# Refining an antibody Fv against a histidine kinase domain

The target is a signal transduction histidine kinase dimerisation/phosphoacceptor domain-containing protein from the Terrabacteria group.

Target sequence: MGVSRSTLVHDIRNQLSAMSMLVTLLERTELPDDVSEHLSLAGTGFRSVLDEPDLATTSHHDLNSALSAFLQGLEALETEQISDELGQLCQEAVSRVPSARETWAELAH

Starting Fv, with VH and VL each numbered sequentially: VH: EVTLKESGPALVKPTQTLTLTCTFSGFSLSEIGVELGWIRQPPGKALEWLANIKSSDKKHYNPSLKNRLTISKDTSKNQVVLTMTNMDPVDTATYYCARSLIDFPTVWGQGTMVTVSS VL: DIQMTQSPSSLSASVGDRVTITCLASEDIDFFLAWYQQKPGKAPKLLIYAATRLQSGVPSRFSGSGSGTDYTLTISSLQPEDFATYYCQQAYDGALTFGGGTKVEIK

Computed backbone of the complex, before any changes:
Amino acid sequence: MGVSRSTLVHDIRNQLSAMSMLVTLLERTELPDDVSEHLSLAGTGFRSVLDEPDLATTSHHDLNSALSAFLQGLEALETEQISDELGQLCQEAVSRVPSARETWAELAH
Amino acid sequence: EVTLKESGPALVKPTQTLTLTCTFSGFSLSEIGVELGWIRQPPGKALEWLANIKSSDKKHYNPSLKNRLTISKDTSKNQVVLTMTNMDPVDTATYYCARSLIDFPTVWGQGTMVTVSS
Amino acid sequence: DIQMTQSPSSLSASVGDRVTITCLASEDIDFFLAWYQQKPGKAPKLLIYAATRLQSGVPSRFSGSGSGTDYTLTISSLQPEDFATYYCQQAYDGALTFGGGTKVEIK
Repeated sequence: MGVSRSTLVHDIRNQLSAMSMLVTLLERTELPDDVSEHLSLAGTGFRSVLDEPDLATTSHHDLNSALSAFLQGLEALETEQISDELGQLCQEAVSRVPSARETWAELAH
Repeated sequence: EVTLKESGPALVKPTQTLTLTCTFSGFSLSEIGVELGWIRQPPGKALEWLANIKSSDKKHYNPSLKNRLTISKDTSKNQVVLTMTNMDPVDTATYYCARSLIDFPTVWGQGTMVTVSS
Repeated sequence: DIQMTQSPSSLSASVGDRVTITCLASEDIDFFLAWYQQKPGKAPKLLIYAATRLQSGVPSRFSGSGSGTDYTLTISSLQPEDFATYYCQQAYDGALTFGGGTKVEIK
């Protein structure tokens, strides 16, 4: 048997929760305005998707837009002088995006 | 490669002002996500946060001690300084300098013991 | 002020045991919680931050869980070097509050 819908929903919710938590942590720091703006858009998008338990009504554009904003914010942050620890968090978070997009694409089918 | 070292008096008399200096190396306070602060621990008791300072010079203090604490930095010397006024024997503790990431102390100095006694 | 109630205050365990330590916050702290290990005469060492995130260099036998007001540190198989005092710490309201500590002793 292939991967069930409930397994895909669980996997994507775990990925989004992790990325949403990172946005929340980063918003506690003093960020450049463009970084802050991108991360705020990403966080709003992640929370909107997470508010749907089964993801049945969530727009595909909304999640992909949130993931794009997330990447833009993290890439902009990495051009700044940041601590090694913060850099490792960002790199981990960026590494999750391809898997999240793939899982989301399967759900949207 | 990150180091933090506390310095200051080991003995202070009641009512005196304590001044502690944290000298650090291996990083810059201008890095995003970095803050420095002070935490103390009375012998055999729990840890108590005192204050922190960010690269922007924004400062936060333990509300119960706010009127007694001042934190400042000297980026040219890689130092953060804590002053605490009106010392009392209950303030006897080990005082730690710590670097935090997003309010989580991640790197700690060895600590310095301060005794407040007549 | 957010108060952190840590339990138990002490426990005795053998090498290889599974150990759990709990921390109860007086209000929802939304995963802004860290766990520290402290050995006598030494500064605390960060184990876990943001409730579940393992600090670099910390062995995988350490894990954190929980949400809201209830958080747990678990050591899956206790090792000789794990006998220490453990503290939780909340970072939710900017006024960092530590738990009272849990001393883990050899049985």

Every structure and outcome here is a computed prediction, untested in the laboratory.

1. VH Ile32 rests against target Pro32, Leu77, Glu80 and Ile82, and VL Phe32 against target Thr24, Leu25 and Arg28. What do tyrosine and lysine, respectively, do there, with asparagine in place of VH Lys58? The set is predicted to be neutral, so the starting design remains the current lead. Tyrosine keeps the backbone hydrogen bonds to target Gln81 and Ser83, while lysine sits near the like-charged Arg28. New hydrogen bonds elsewhere may offset that repulsion.

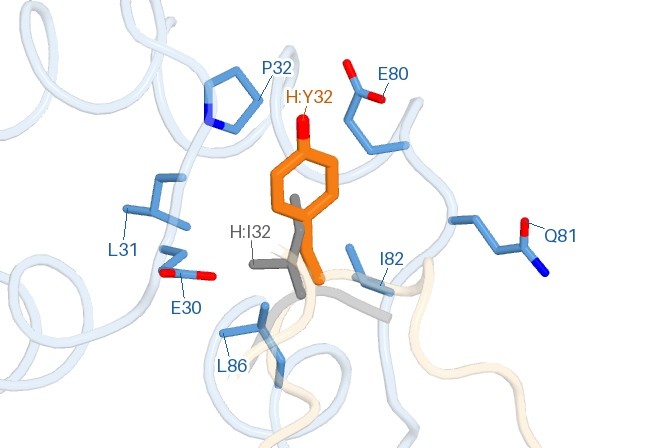
Tyrosine (orange) in place of VH Ile32 (gray), with target residues including Pro32 and Glu80 in blue. Dashes in these pictures mark polar contacts in a single prediction; the text counts only contacts that most of the models share.

2. VH Ser56 hydrogen-bonds to target Glu30, and VL Arg53 forms a salt bridge with target Glu92. What if they become arginine and phenylalanine, with asparagine in place of VH Val34? Computed binding holds level, and nothing is kept. Both polar links give way to packing, the ring's contact with target Ala18 and Met21 perhaps compensating.

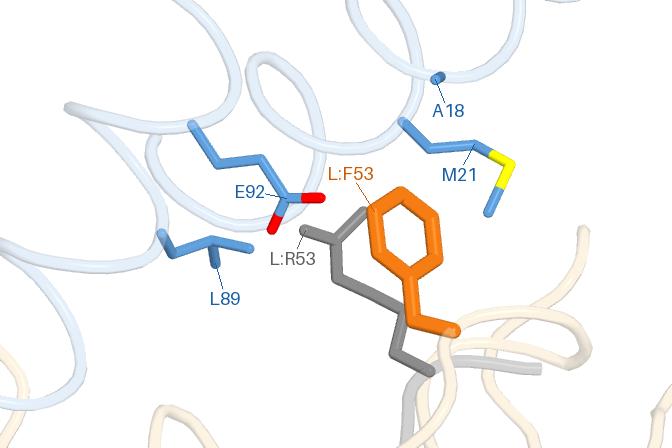
Phenylalanine in place of VL Arg53, near target Ala18, Met21 and Glu92.

3. What about valine in place of VH Thr106, which hydrogen-bonds to target Glu85, leucine in place of VL Phe32, and serine in place of the noncontacting VH His60? This is predicted to be beneficial and becomes the current lead. Valine only grazes Glu85, and leucine keeps just target Arg28 of the ring's partners. These reduced contacts do not explain the gain.

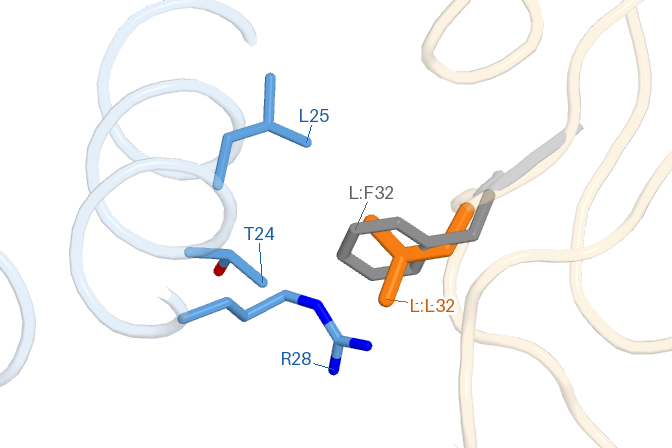
Leucine in place of VL Phe32, beside target Thr24, Leu25 and Arg28.

4. VH Ser30 brushes target Gln81, and VH Glu31 leans on it. How do threonine and lysine fare there, with serine in place of VL Thr52? They are predicted to be tolerated but are not adopted. Lysine also reaches target Ile82 and Ser83, while the other two make no lasting contact.

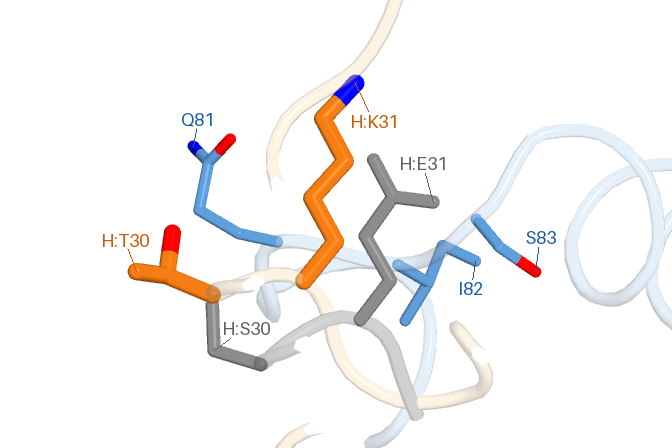
Threonine and lysine in place of VH Ser30 and Glu31, near target Gln81, Ile82 and Ser83.

5. VH Arg99 pairs with target Glu85. What follows from serine there, with histidine in place of VH Ile32 and leucine in place of VH Val34, which skims target Ser83? Computed binding goes down sharply, and the current lead stands. No reliable complex emerges. Losing the salt bridge is a plausible cause, though the other replacements could contribute.

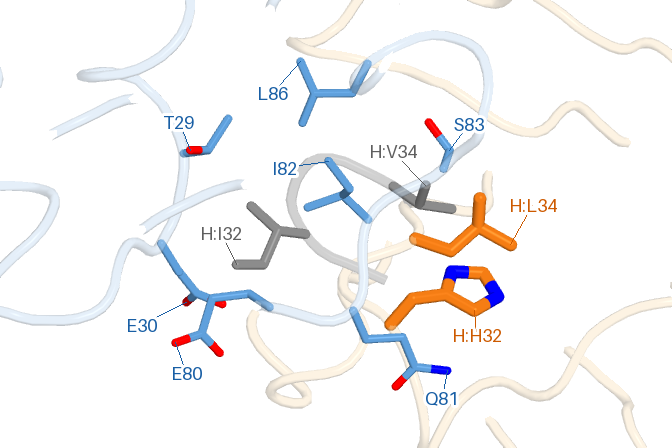
Histidine and leucine in place of VH Ile32 and Val34, laid onto the earlier pose near target Ile82 and Ser83.

6. Back beside target Gln81, what of threonine and alanine in place of VH Ser30 and Glu31, plus glutamate in place of VL Asp93, on the fringe of target Arg28? The step is predicted to be neutral and is set aside. Threonine hydrogen-bonds to Gln81, and alanine touches both it and target Ile82, suggesting that VH position 31 needs no long side chain.

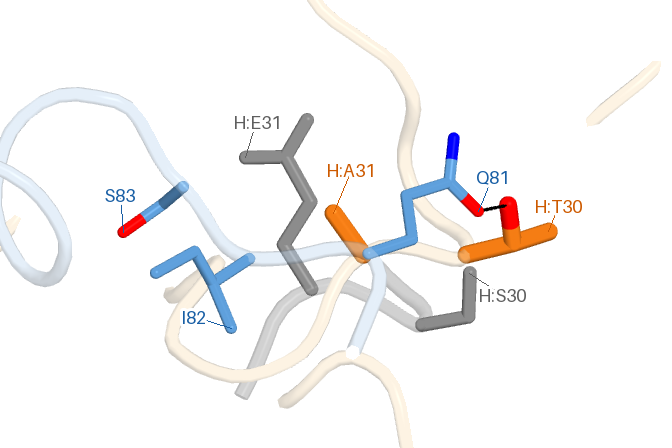
Threonine and alanine in place of VH Ser30 and Glu31, near target Gln81 and Ile82.

7. VH Asp103 forms a salt bridge with target Arg28. What happens with tryptophan there, and tyrosine and asparagine in place of VH Lys54 and Ser56, both partners of target Glu30? The combination is predicted to be highly damaging and is dropped. Tryptophan lies against Arg28, tyrosine loses Glu30, and asparagine retains the hydrogen bond. Added bulk or the loss of complementary charges may be responsible.

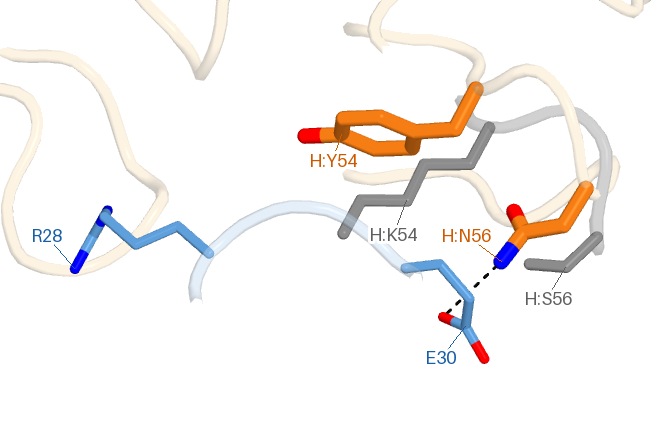
Tyrosine and asparagine in place of VH Lys54 and Ser56, near target Arg28 and Glu30.

8. How does lysine fare in place of VH Ile32, with tyrosine in place of VH Ser30 and histidine in place of VL Tyr92, whose backbone bonds to target Arg28? Computed binding goes down, so none is kept. The backbone bonds survive, but lysine loses target Pro32 and Leu77, which probably prefer a nonpolar neighbor.

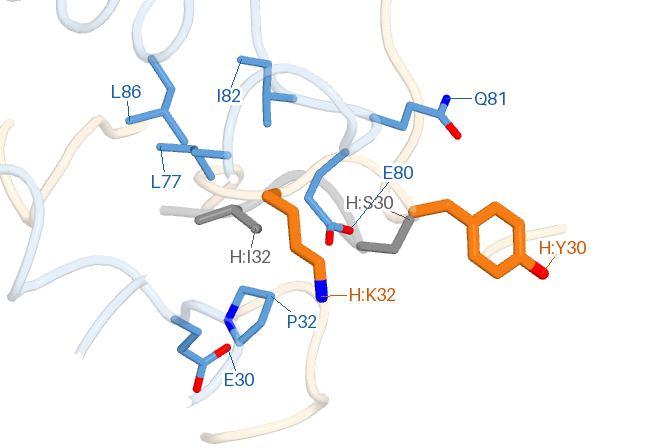
Tyrosine and lysine in place of VH Ser30 and Ile32, near target Pro32, Leu77 and Gln81.

9. What does tyrosine do in place of each of VH Glu31, VL Arg53 and VL Gly94, neighbors of target Gln81, Glu92 and Arg28 respectively? Computed binding hardly moves, leaving the current lead unchanged. The Glu92 salt bridge and VL Tyr92's bond to Arg28 disappear, perhaps balanced by new packing against target Leu22, Ile82 and Leu86.

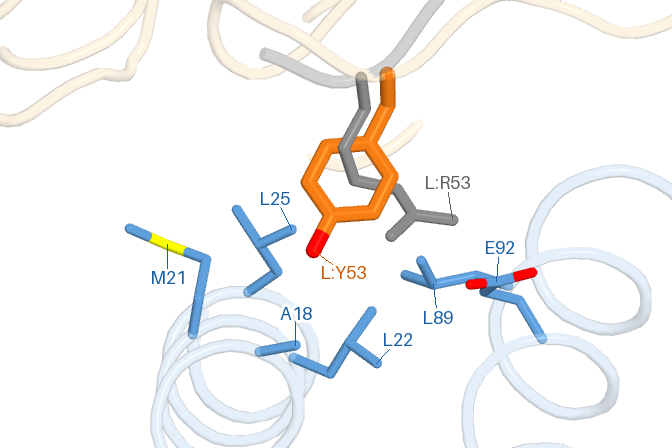
Tyrosine in place of VL Arg53, near target Leu22 and Glu92.

10. VL Ala50 touches target Leu25. What comes of valine there, tryptophan in place of VH Ile32, and histidine in place of VH Lys58, at the edge of target Glu30? The set is predicted to be strongly deleterious and is discarded. The Fv cannot be placed with confidence. Tryptophan may be too large, but its effect is not isolated.

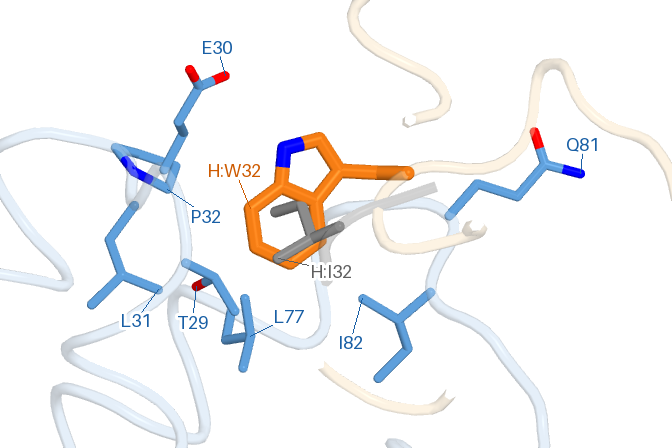
Tryptophan in place of VH Ile32, near target Pro32, Leu77 and Ile82.

11. Suppose phenylalanine returns in place of VL Leu32, on target Arg28, and isoleucine replaces VH Val106, near target Glu85. With glutamine and methionine in place of the noncontacting VH Glu35 and Ser100, what changes? The result is predicted to be neutral and is not retained. The ring regains target Thr24 and Leu25, and isoleucine meets Glu85, so extra contact need not mean a better design.

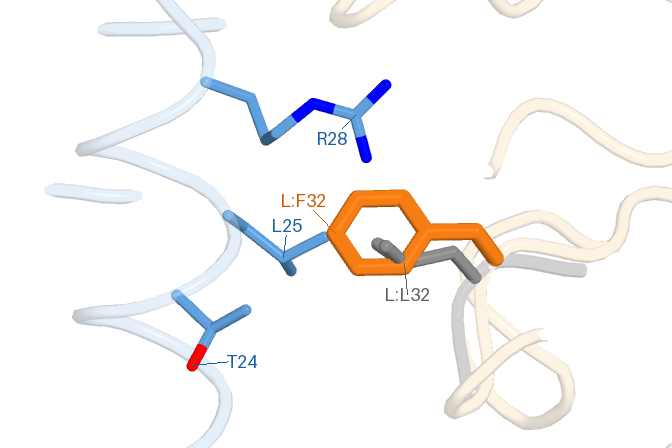
Phenylalanine in place of VL Leu32, beside target Thr24, Leu25 and Arg28.

12. VH Ile102 nestles against target Leu25, Arg28 and Thr29. What if methionine takes over, with lysine in place of VH Ser56 and phenylalanine in place of VL Ala50? This is predicted to be deleterious, and the current lead stays. Methionine trades Arg28 and Thr29 for target Leu26, and lysine lacks serine's hydrogen bond to target Glu30. Those losses may outweigh the ring's new contact with target Leu89.

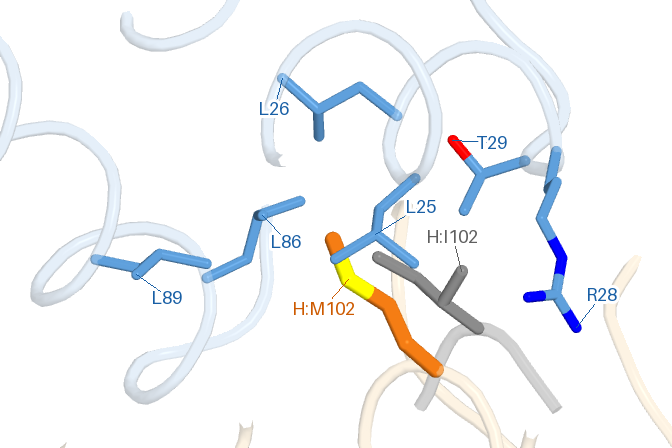
Methionine in place of VH Ile102, near target Leu25, Leu26, Arg28 and Thr29.

13. What about asparagine in place of both VH Ser30 and VH Asp103, the charge partner of target Arg28, with lysine in place of VH Glu31 and valine in place of VL Ala50? Computed binding goes up, and all four carry forward. The salt bridge and some other Arg28 contacts vanish, but lysine adds target Ile82, valine meets target Met21, and VH Leu101 and Phe104 gain target Leu86 and Leu25. Nonpolar packing may repay the loss. Lysine brought no evident gain in step 4, so no single replacement earns the credit.

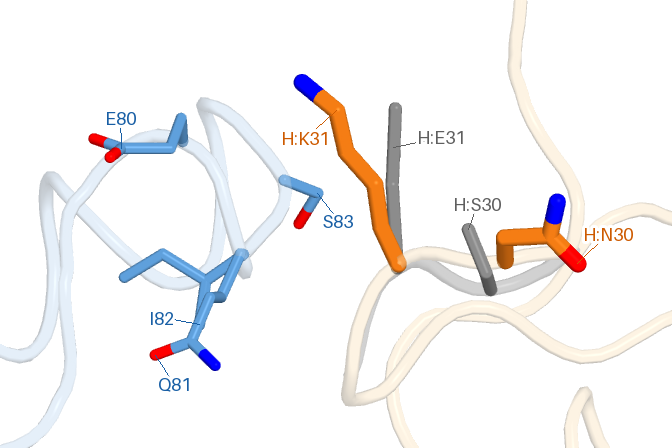
Asparagine and lysine in place of VH Ser30 and Glu31, near target Gln81 and Ile82.

14. VH Ile32 now touches target Pro32, Gln81 and Ile82, while VH Ile102 and VL Val50 face the target helix bearing Met21 and Leu25. How do aspartate, valine and serine, respectively, fare in their places? They are predicted to be severely damaging and are rejected. No dependable pose remains to inspect, but each removes nonpolar surface, and aspartate may also repel target Glu80.

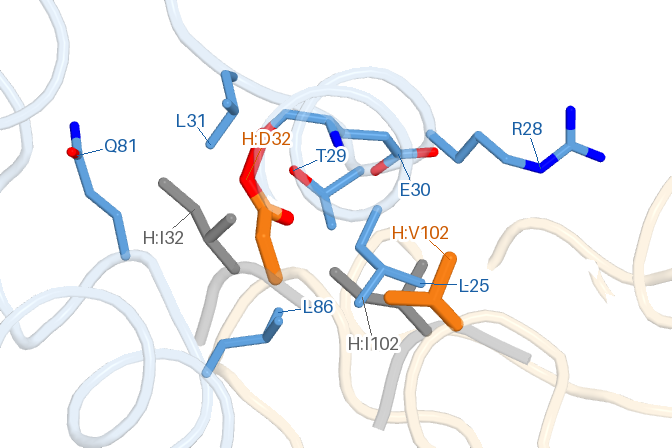
Aspartate and valine in place of VH Ile32 and Ile102, near target Leu25, Arg28 and Gln81.

15. VH Leu101 lies against target Glu85 and Leu86. What does phenylalanine do there, with valine in place of VH Ser100 and serine in place of VL Asp93, neither in steady contact? The step is predicted to be advantageous and gives the new current lead. The ring extends to target Leu89, while VH Ile32 gains Leu86 and a backbone bond to target Ser83. Fuller coverage of the leucines is a likely reason, though the other replacements could act indirectly.

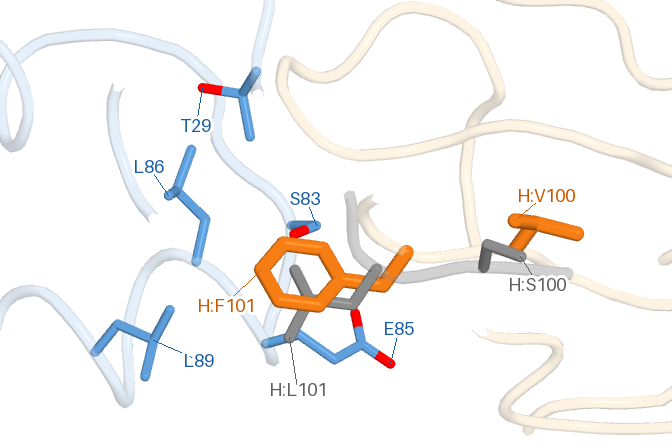
Valine and phenylalanine in place of VH Ser100 and Leu101, near target Glu85, Leu86 and Leu89.

16. VH Gly33 just reaches target Thr29, Ser83 and Leu86. What happens with tyrosine there, proline in place of VL Asp30, near target Met21, and phenylalanine in place of VL Leu32? Computed binding goes down steeply, and the variant is dropped. Tyrosine makes broad contact, including target Leu77 and Ile82, but VH Ile32 loses Leu86 and its Ser83 bond. The ring probably crowds its neighbor, and proline may strain its own loop.

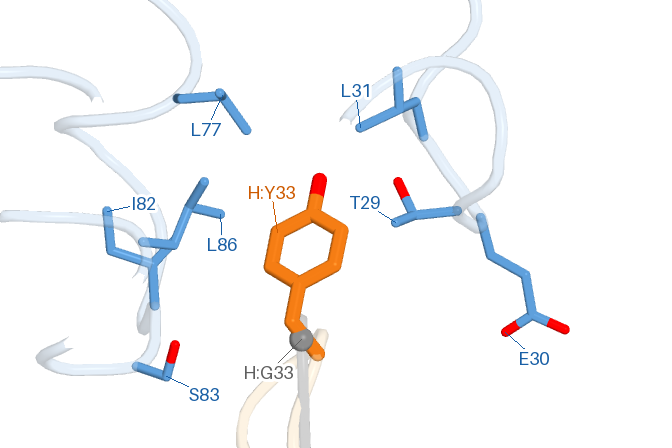
Tyrosine in place of VH Gly33, near target Thr29, Leu77, Ile82 and Leu86.

The best design comes from step 15 and includes the replacements from steps 3 and 13. Its modelled interface is confident, and it is predicted to be far better than the start.

Final Fv: VH: EVTLKESGPALVKPTQTLTLTCTFSGFSLNKIGVELGWIRQPPGKALEWLANIKSSDKKSYNPSLKNRLTISKDTSKNQVVLTMTNMDPVDTATYYCARVFINFPVVWGQGTMVTVSS VL: DIQMTQSPSSLSASVGDRVTITCLASEDIDFLLAWYQQKPGKAPKLLIYVATRLQSGVPSRFSGSGSGTDYTLTISSLQPEDFATYYCQQAYSGALTFGGGTKVEIK

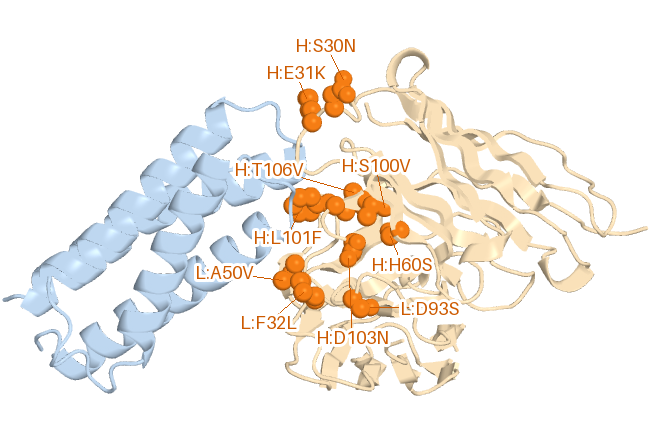
The final complex, with the target pale blue, the binder pale orange and changed side chains as orange spheres.

What, then, does this target want? The predictions favor isoleucine at VH 32, its backbone bonded to target Gln81 and Ser83, with glycine next door. They favor nonpolar cover for the target's helices: VH Phe101 on Leu86 and Leu89, VH Ile102 and VL Val50 on Leu25, and VL Phe31 on Met21. Around these, VH Arg99 pairs with target Glu85, VH Lys54 and Ser56 meet target Glu30, and target Arg28 is held by VL Leu32 and the backbone of VL Ala91 and Tyr92.

VH 31 accepts varied side chains, and the salt bridges from VL 53 and VH 103 appear dispensable. The predictions discourage charge or tryptophan at VH 32, bulky rings at VH 33 or 103, and replacing VH Arg99 or Ile102, although each warning rests on replacements made in combination.